# Trials of a nanobody against a Trametes cubensis DRBM domain-containing protein

Target, the DRBM domain-containing protein: MWGYLPQLNQWGGTALNWETERVGGKDHIPIFKAIPVYHGERLEVFAAQGESKKAAKENAAALMAQSGHC

Starting nanobody, numbered sequentially along the chain: QVQLQESGGGLVQAGGSLRLSCTASGRNFRIIASGWFRQAPGKEREFVATVLWRGGITDYADSVKGRFTISRDNAKNTVYLQMNSLKPEDTAVYYCAAIVIERGPGRRLKEYWGQGTQVTVSS

Predicted structure:
């Protein structure tokens, strides 16, 4: 189903972390934002949203992986 | 290190258009992704658009889809934001950001930000 998040976590190990937060959404469908943090550097250009913390992280991981440098 | 310089902001009437530019300069770096963010007074900074340098994959905030277009010029290390059908709600300071790889040991990703350019849309 979702392939990029496990790949990135294996690649980054302890150097890759995630900031997640709820940032909005309709009454029944929340919106979460995830920002990858790599070696302490917040990479906001790779941030993404989703209807759960996991979905937001999966979407951000896809952007980061598709950049071709992870 | 790497510096980002925005240009193209200004005052425009609702319904009008502006094109923002952001050029990265420095030594021994490659851009891998870039994006635009904006911050209106009293509000948090919000995502507007992003582009991956490889392949040109783009993404947009829902509030700007169909009106704004992000693009880049690899040779000039420049990202653009074409803003059409502007609304007063688009009034903000617009910031560009880029994720780069810098040469050297570690090959770490770093994110740089411009100082921002004001866009004001009058009704």
């Amino acid at each position: 189903m979702w392939g990029y998040l496990p790949q990135l976590n294996q690649w980054g190990g302890t150097a890759l972390n995630w900031e997640t937060e709820r940032v909005g959404g309709k009454d029944h469908i929340p919106i979460f934002k995830a920002i990858p943090v790599y070696h302490g550097e917040r990479l906001e250009v790779f941030a993404a949203q989703g209807e759960s913390k996991k979905a937001a992280k999966e979407n951000a991981a896809a952007l980061m992986a598709q950049s071709g440098h992870c | 290190q790497v510096q980002l310089q925005e240009s193209g902001g200004g005052l425009v009437q609702a319904g009008g258009s502006l094109r923002l530019s952001c050029t990265a300069s420095g030594r021994n770096f490659r851009i891998i992704a870039s994006g635009w963010f904006r911050q209106a007074p009293g509000k948090e900074r919000e995502f507007v658009a992003t582009v991956l340098w490889r392949g040109g994959i783009t993404d947009y905030a829902d509030s700007v889809k169909g009106r704004f277009t992000i693009s880049r010029d690899n040779a000039k290390n420049t990202v653009y934001l074409q803003m059409n059908s502007l609304k007063p709600e688009d009034t903000a300071v617009y910031y560009c950001a880029a994720i780069v790889i810098e040469r050297g040991p570690g090959r770490r990703l770093k994110e740089y930000w411009g100082q921002g350019t004001q866009v004001t849309v009058s009704s």

All structures and outcomes here are computed predictions of the binding interface, not measurements.

## Trial 1

Should I32V/I99V/E111Q go into the affinity-maturation round?

Result: Yes; predicted binding improves, and this becomes the working design. In CDR1, V32 keeps target H69 but loses F46, while V99 in CDR3 still rests against target L43, V45 and F46. Q111 gives up a backbone hydrogen bond to target E41, keeps those to the E44 and V45 backbone, and removes a negative charge beside E44. That relief may help, but no replacement is tested alone.

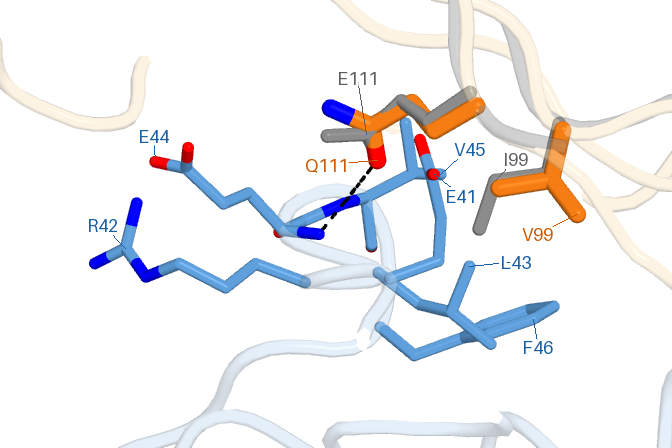
E111Q and I99V near target E41 to F46, with old side chains gray, new ones orange and target residues blue. Dashes in these pictures mark polar contacts in a single prediction; a bond that most other predictions lack is treated as absent in the text.

## Trial 2

Which direction does affinity move with A33W/T50V/R108H?

Result: Sharply downward in the prediction, with no reliable binding pose. In the working design, A33 sits against target F46, T50 in CDR2 grazes V45, and R108 in CDR3 lies along Y38 and H39. Tryptophan may be too bulky for position 33, though the other replacements could contribute.

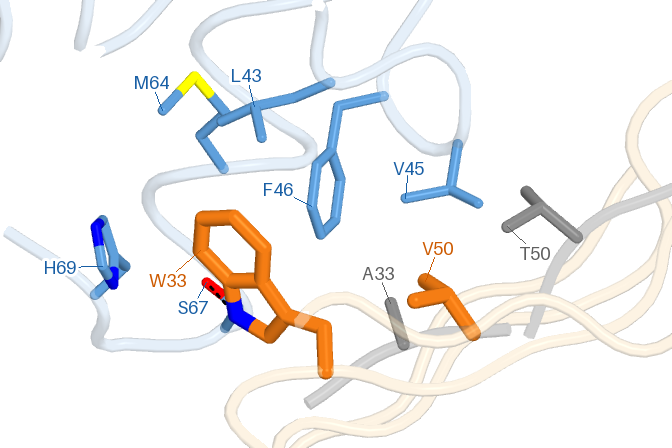
A33W and T50V with target L43, V45, F46 and H69.

## Trial 3

Does S34M/L52K/L109I gain or lose affinity relative to the working design?

Result: It loses a great deal of predicted affinity. M34 drops serine's faint contact with target V45, and K52 in CDR2 shifts from target Q66 to L63. I109 adds target W11 and H69 to Y38 and L43, and other contacts appear too. Placing a charged lysine against hydrophobic L63 may outweigh these additions.

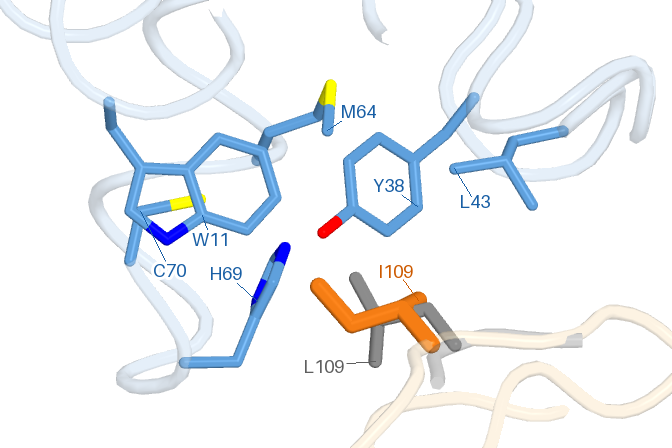
L109I with target W11, Y38, L43 and H69.

## Trial 4

Should V32T/L52M/V99L be carried forward?

Result: No; predicted binding is far poorer, and the complex cannot be modelled with confidence. The original side chains meet target H69, Q66 and the L43/V45/F46 patch, respectively. Leucine branches differently from valine and isoleucine, which both fit at 99, so shape may matter there; the cause remains unresolved.

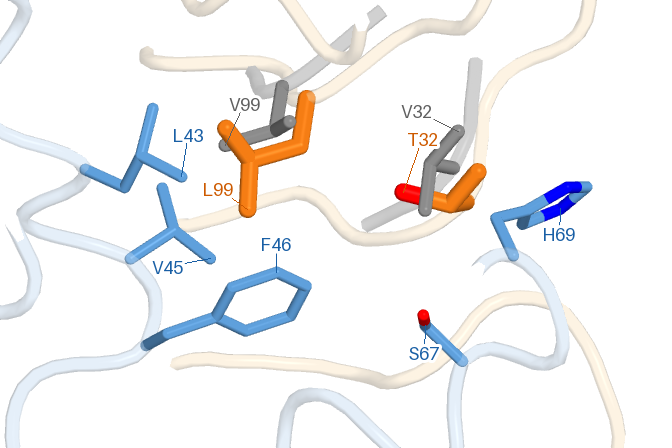
V99L and V32T with target L43, V45, F46 and H69.

## Trial 5

Which way does affinity go with S34W/R108N/Q111I?

Result: Downward, by prediction. W34 only brushes target V45, as serine did, and N108 lets go of Y38 and H39. I111 keeps only target L43, and its side chain cannot hydrogen-bond to the E44 and V45 backbone. Binder L109 also loses L43, so the decline plausibly reflects a looser CDR3 grip.

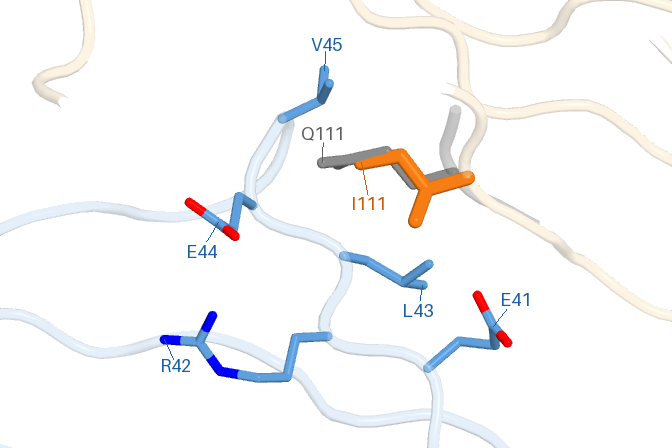
Q111I with target E41 to V45.

## Trial 6

Does V32S/Q111R gain or lose affinity?

Result: It loses predicted affinity. S32 trades contact with target H69 for a hydrogen bond to S67. R111 forms a salt bridge with target E44 and bonds to the E41 and R42 backbone, but abandons glutamine's close fit along L43 to V45, including its hydrogen bonds. Binder L52 gains F46 while L109 loses L43. The new polar contacts apparently fail to repay the losses.

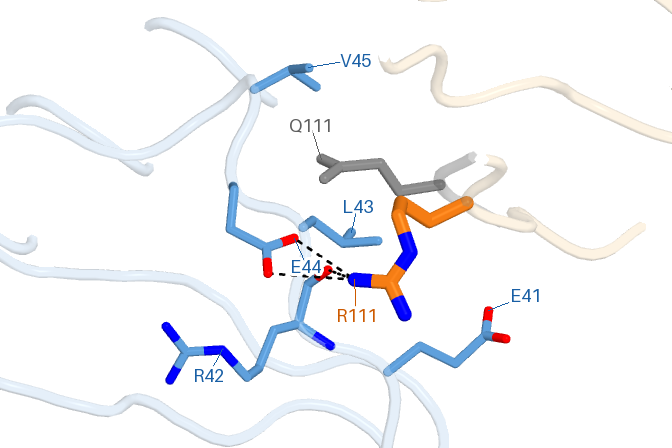
Q111R with target E41 to V45.

## Trial 7

Should G35M/T50S go into the next round?

Result: No; it seems to undermine predicted binding severely, leaving no dependable pose. Binder G35 and T50 both lie at the edge of target V45. A methionine where there was no side chain could crowd that spot or disturb the nanobody's fold.

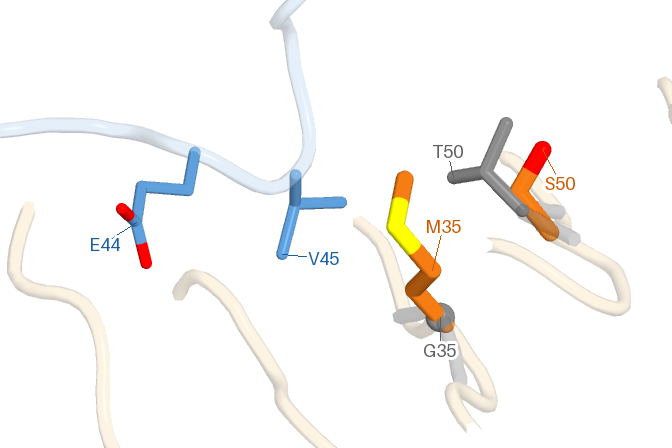
G35M and T50S with target E44 and V45.

## Trial 8

Where does affinity move with G106P/Q111E?

Result: Nowhere much; the prediction stays put, and so does the working design. CDR3 position 106 makes no lasting target contact with either residue. E111 restores the backbone bond to target E41 and the like charge beside E44, while keeping the bonds to the E44 and V45 backbone. Unless proline masks a difference, glutamate and glutamine serve about equally, which weakens the charge explanation for trial 1.

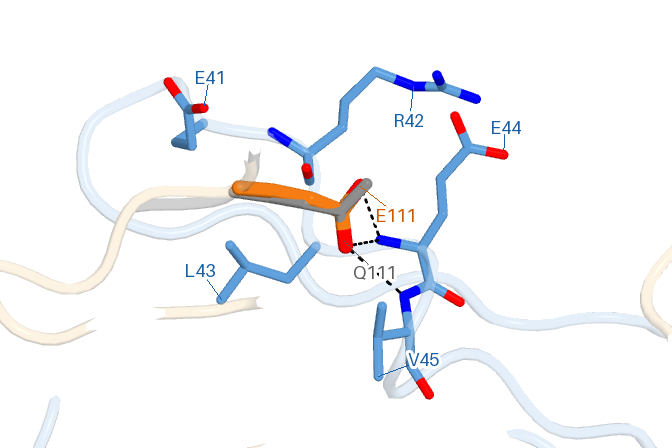
Q111E with target E41 to V45.

## Trial 9

Does G35L/V99T/L109F gain or lose affinity?

Result: It loses heavily in the prediction, and no trustworthy pose emerges. The variant again adds bulk at 35, puts a hydroxyl where V99 meets the target's hydrophobic patch, and enlarges the side chain facing target Y38 and L43. Any of these could spoil the fit.

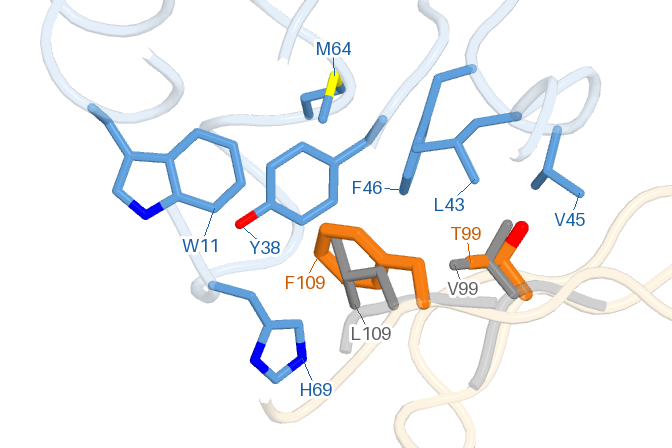
L109F and V99T with target Y38, L43, V45 and F46.

## Trial 10

Should T50E/R54D be adopted?

Result: No; predicted binding weakens. In CDR2, E50 reaches target L63 where threonine grazed V45, while position 54 stays in only light contact around S67 and G68. Neither acid finds a salt bridge, and a carboxylate against leucine is probably costly.

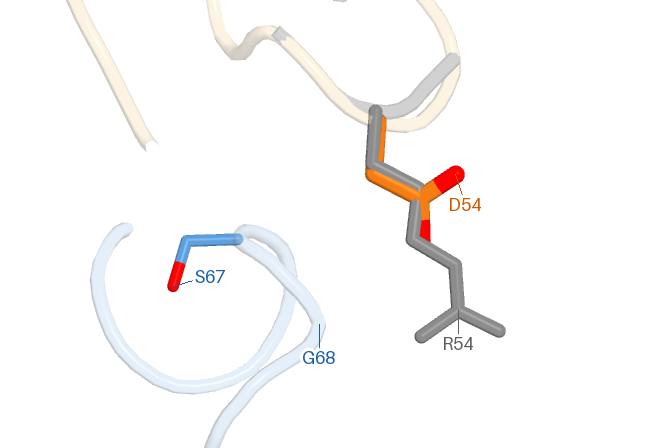
R54D with target S67 and G68.

## Trial 11

Which direction does affinity take with L52D/Q111E?

Result: Downward, as modelled. D52 only skims target Q66 and S67, whereas leucine sat firmly against Q66. E111 behaves as in trial 8, where it seemed harmless, so the short, charged aspartate is the likelier cause.

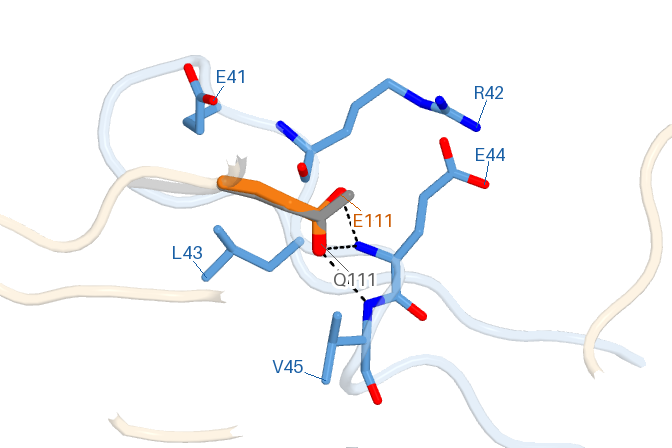
Q111E with target E41 to V45.

## Trial 12

Does K110Y/Q111E gain or lose affinity?

Result: It loses predicted affinity. E111 makes its familiar contacts, and Y110 brushes target E41 and L43 just as lysine did. Framework R45 no longer sits close to the like-charged target R42. These contacts do not explain the loss, although removing a positive charge near target E41 might.

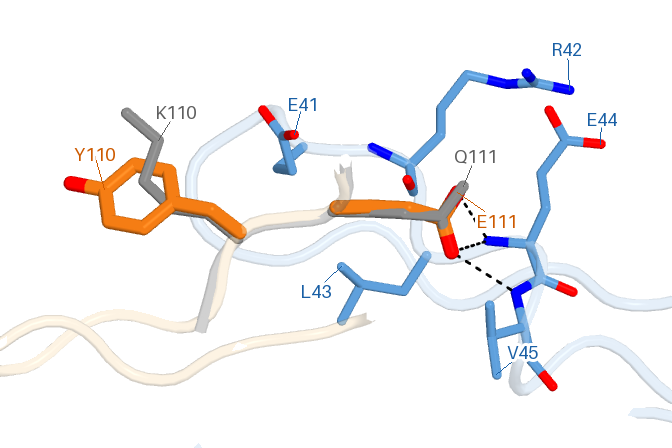
Q111E and K110Y with target E41 to V45.

## Trial 13

Should A33H/R103L go into the affinity-maturation round?

Result: Yes; it boosts predicted binding and becomes the working design. Alanine met only target F46, whereas H33 lies against both V45 and F46 and hydrogen-bonds to the V45 backbone. Binder V32 and L52 gain F46, and T50 settles against V45. CDR3 position 103 has no stable target contact before or after, so histidine, which combines a flat ring with polar nitrogens, is the probable contributor.

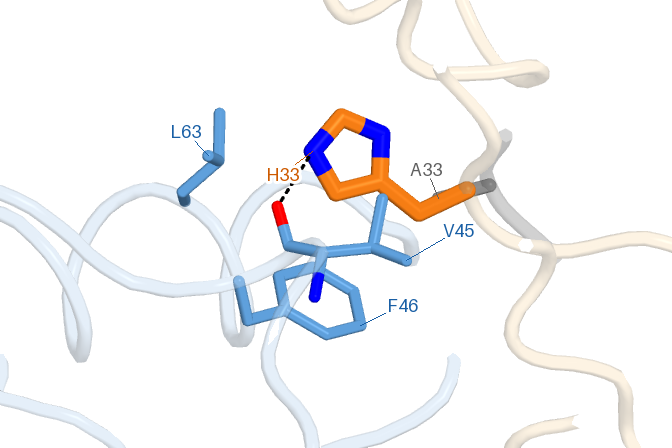
A33H with target V45, F46 and L63.

## Trial 14

Which way does affinity move with H33V/R108E?

Result: Steeply downward in the prediction. V33 still touches target V45 and F46 but cannot supply histidine's hydrogen bond, and binder T50 and L52 lose their new contacts. E108 releases target H39 and only grazes Y38. Both sites seem to suffer, in unknown proportions.

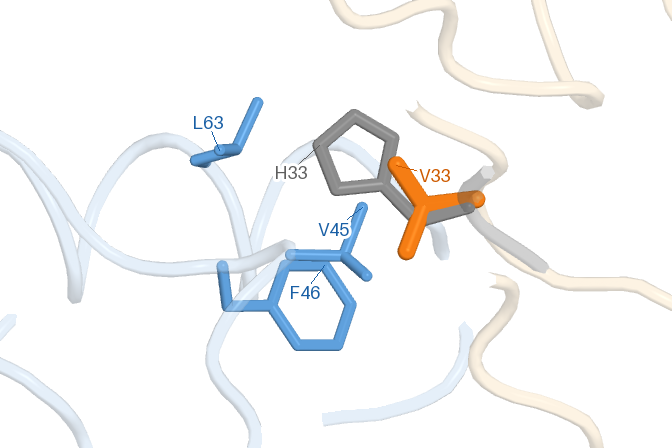
H33V with target V45, F46 and L63.

## Trial 15

Does T50N/R54L gain or lose affinity?

Result: It loses affinity, as computed. N50 exchanges threonine's snug contact with target V45 for a hydrogen bond to its backbone. R54 lies against target S67 and G68 in the working design, and leucine only skims them. The added bond apparently does not offset the looser fit.

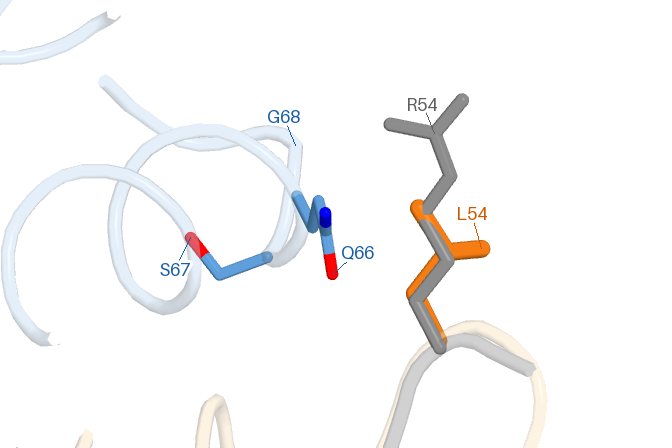
R54L with target Q66, S67 and G68.

## Trial 16

Should V32I/Q111W be carried forward?

Result: No; predicted binding falls drastically, and the pose becomes uncertain. V32 meets target F46 and H69, as isoleucine did in the starting design. Suspicion therefore falls on tryptophan, probably too large for the site where Q111 bonds to the target's E44 and V45 backbone.

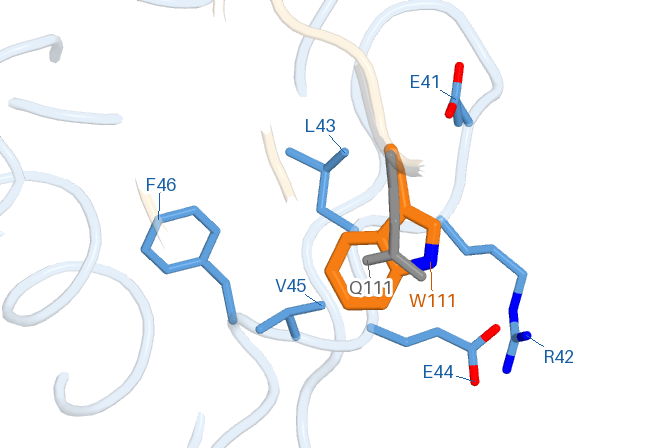
Q111W, with the variant laid onto the earlier design's pose, beside target E41 to F46.

## Trial 17

Which direction does affinity move with V100I/R107G?

Result: Upward in the prediction, making this the working design. Neither CDR3 position holds a target contact before or after, and binder L109 loses target L43. The contacts do not explain the gain; a change in loop shape or flexibility is one possibility.

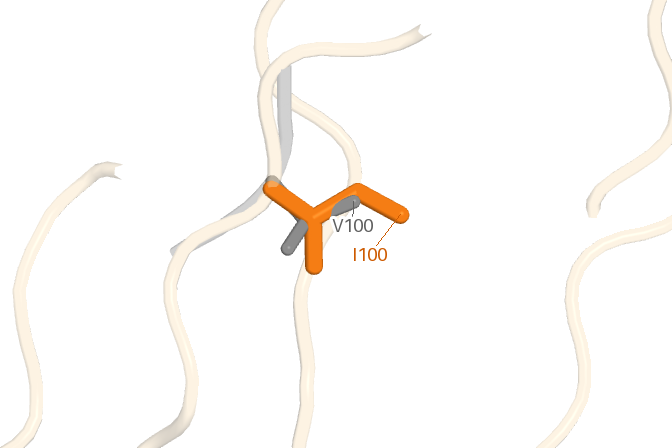
V100I, with no target residue close enough to be drawn.

## What this target wants from a binder

The best design comes from trial 17 and carries I32V/A33H/I99V/V100I/R103L/R107G/E111Q. Its modelled interface is confident, and it is predicted to bind far better than the start.

Final sequence: QVQLQESGGGLVQAGGSLRLSCTASGRNFRIVHSGWFRQAPGKEREFVATVLWRGGITDYADSVKGRFTISRDNAKNTVYLQMNSLKPEDTAVYYCAAVIIELGPGGRLKQYWGQGTQVTVSS

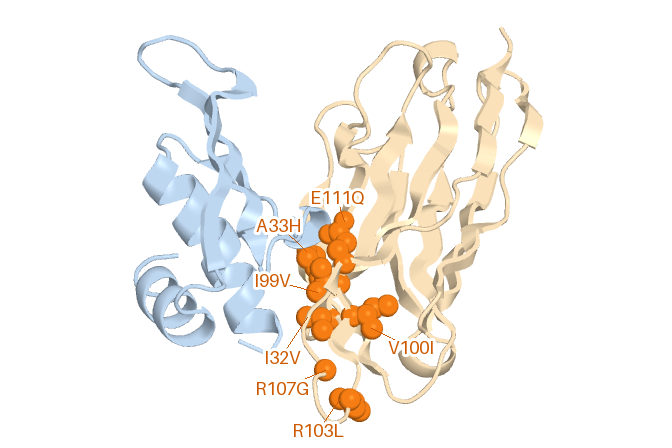
The whole final complex, target pale blue and binder pale orange, with side chains that differ from the start as orange spheres.

The predictions favor covering the target's hydrophobic L43, V45 and F46 with modest side chains, such as binder V32, T50, L52 and V99, while hydrogen-bonding to the backbone there. Histidine supplies such a bond at 33, and glutamine or glutamate does so at 111.

Around this center, framework F37 and W113 flank target E44, which forms a salt bridge with binder R45; these residues go unchanged throughout. Binder I101 meets target H69, and L109 meets W11 and Y38. The predictions also favor keeping the long, basic R54 against target S67 and G68, R108 against Y38 and H39, and K110 beside E41.

They disfavor added bulk at 34 and 35, tryptophan at 33 or 111, charges at 50 or 52, and trading a close fit for an isolated polar bond. Because every trial combines replacements, these preferences for individual positions remain inferences.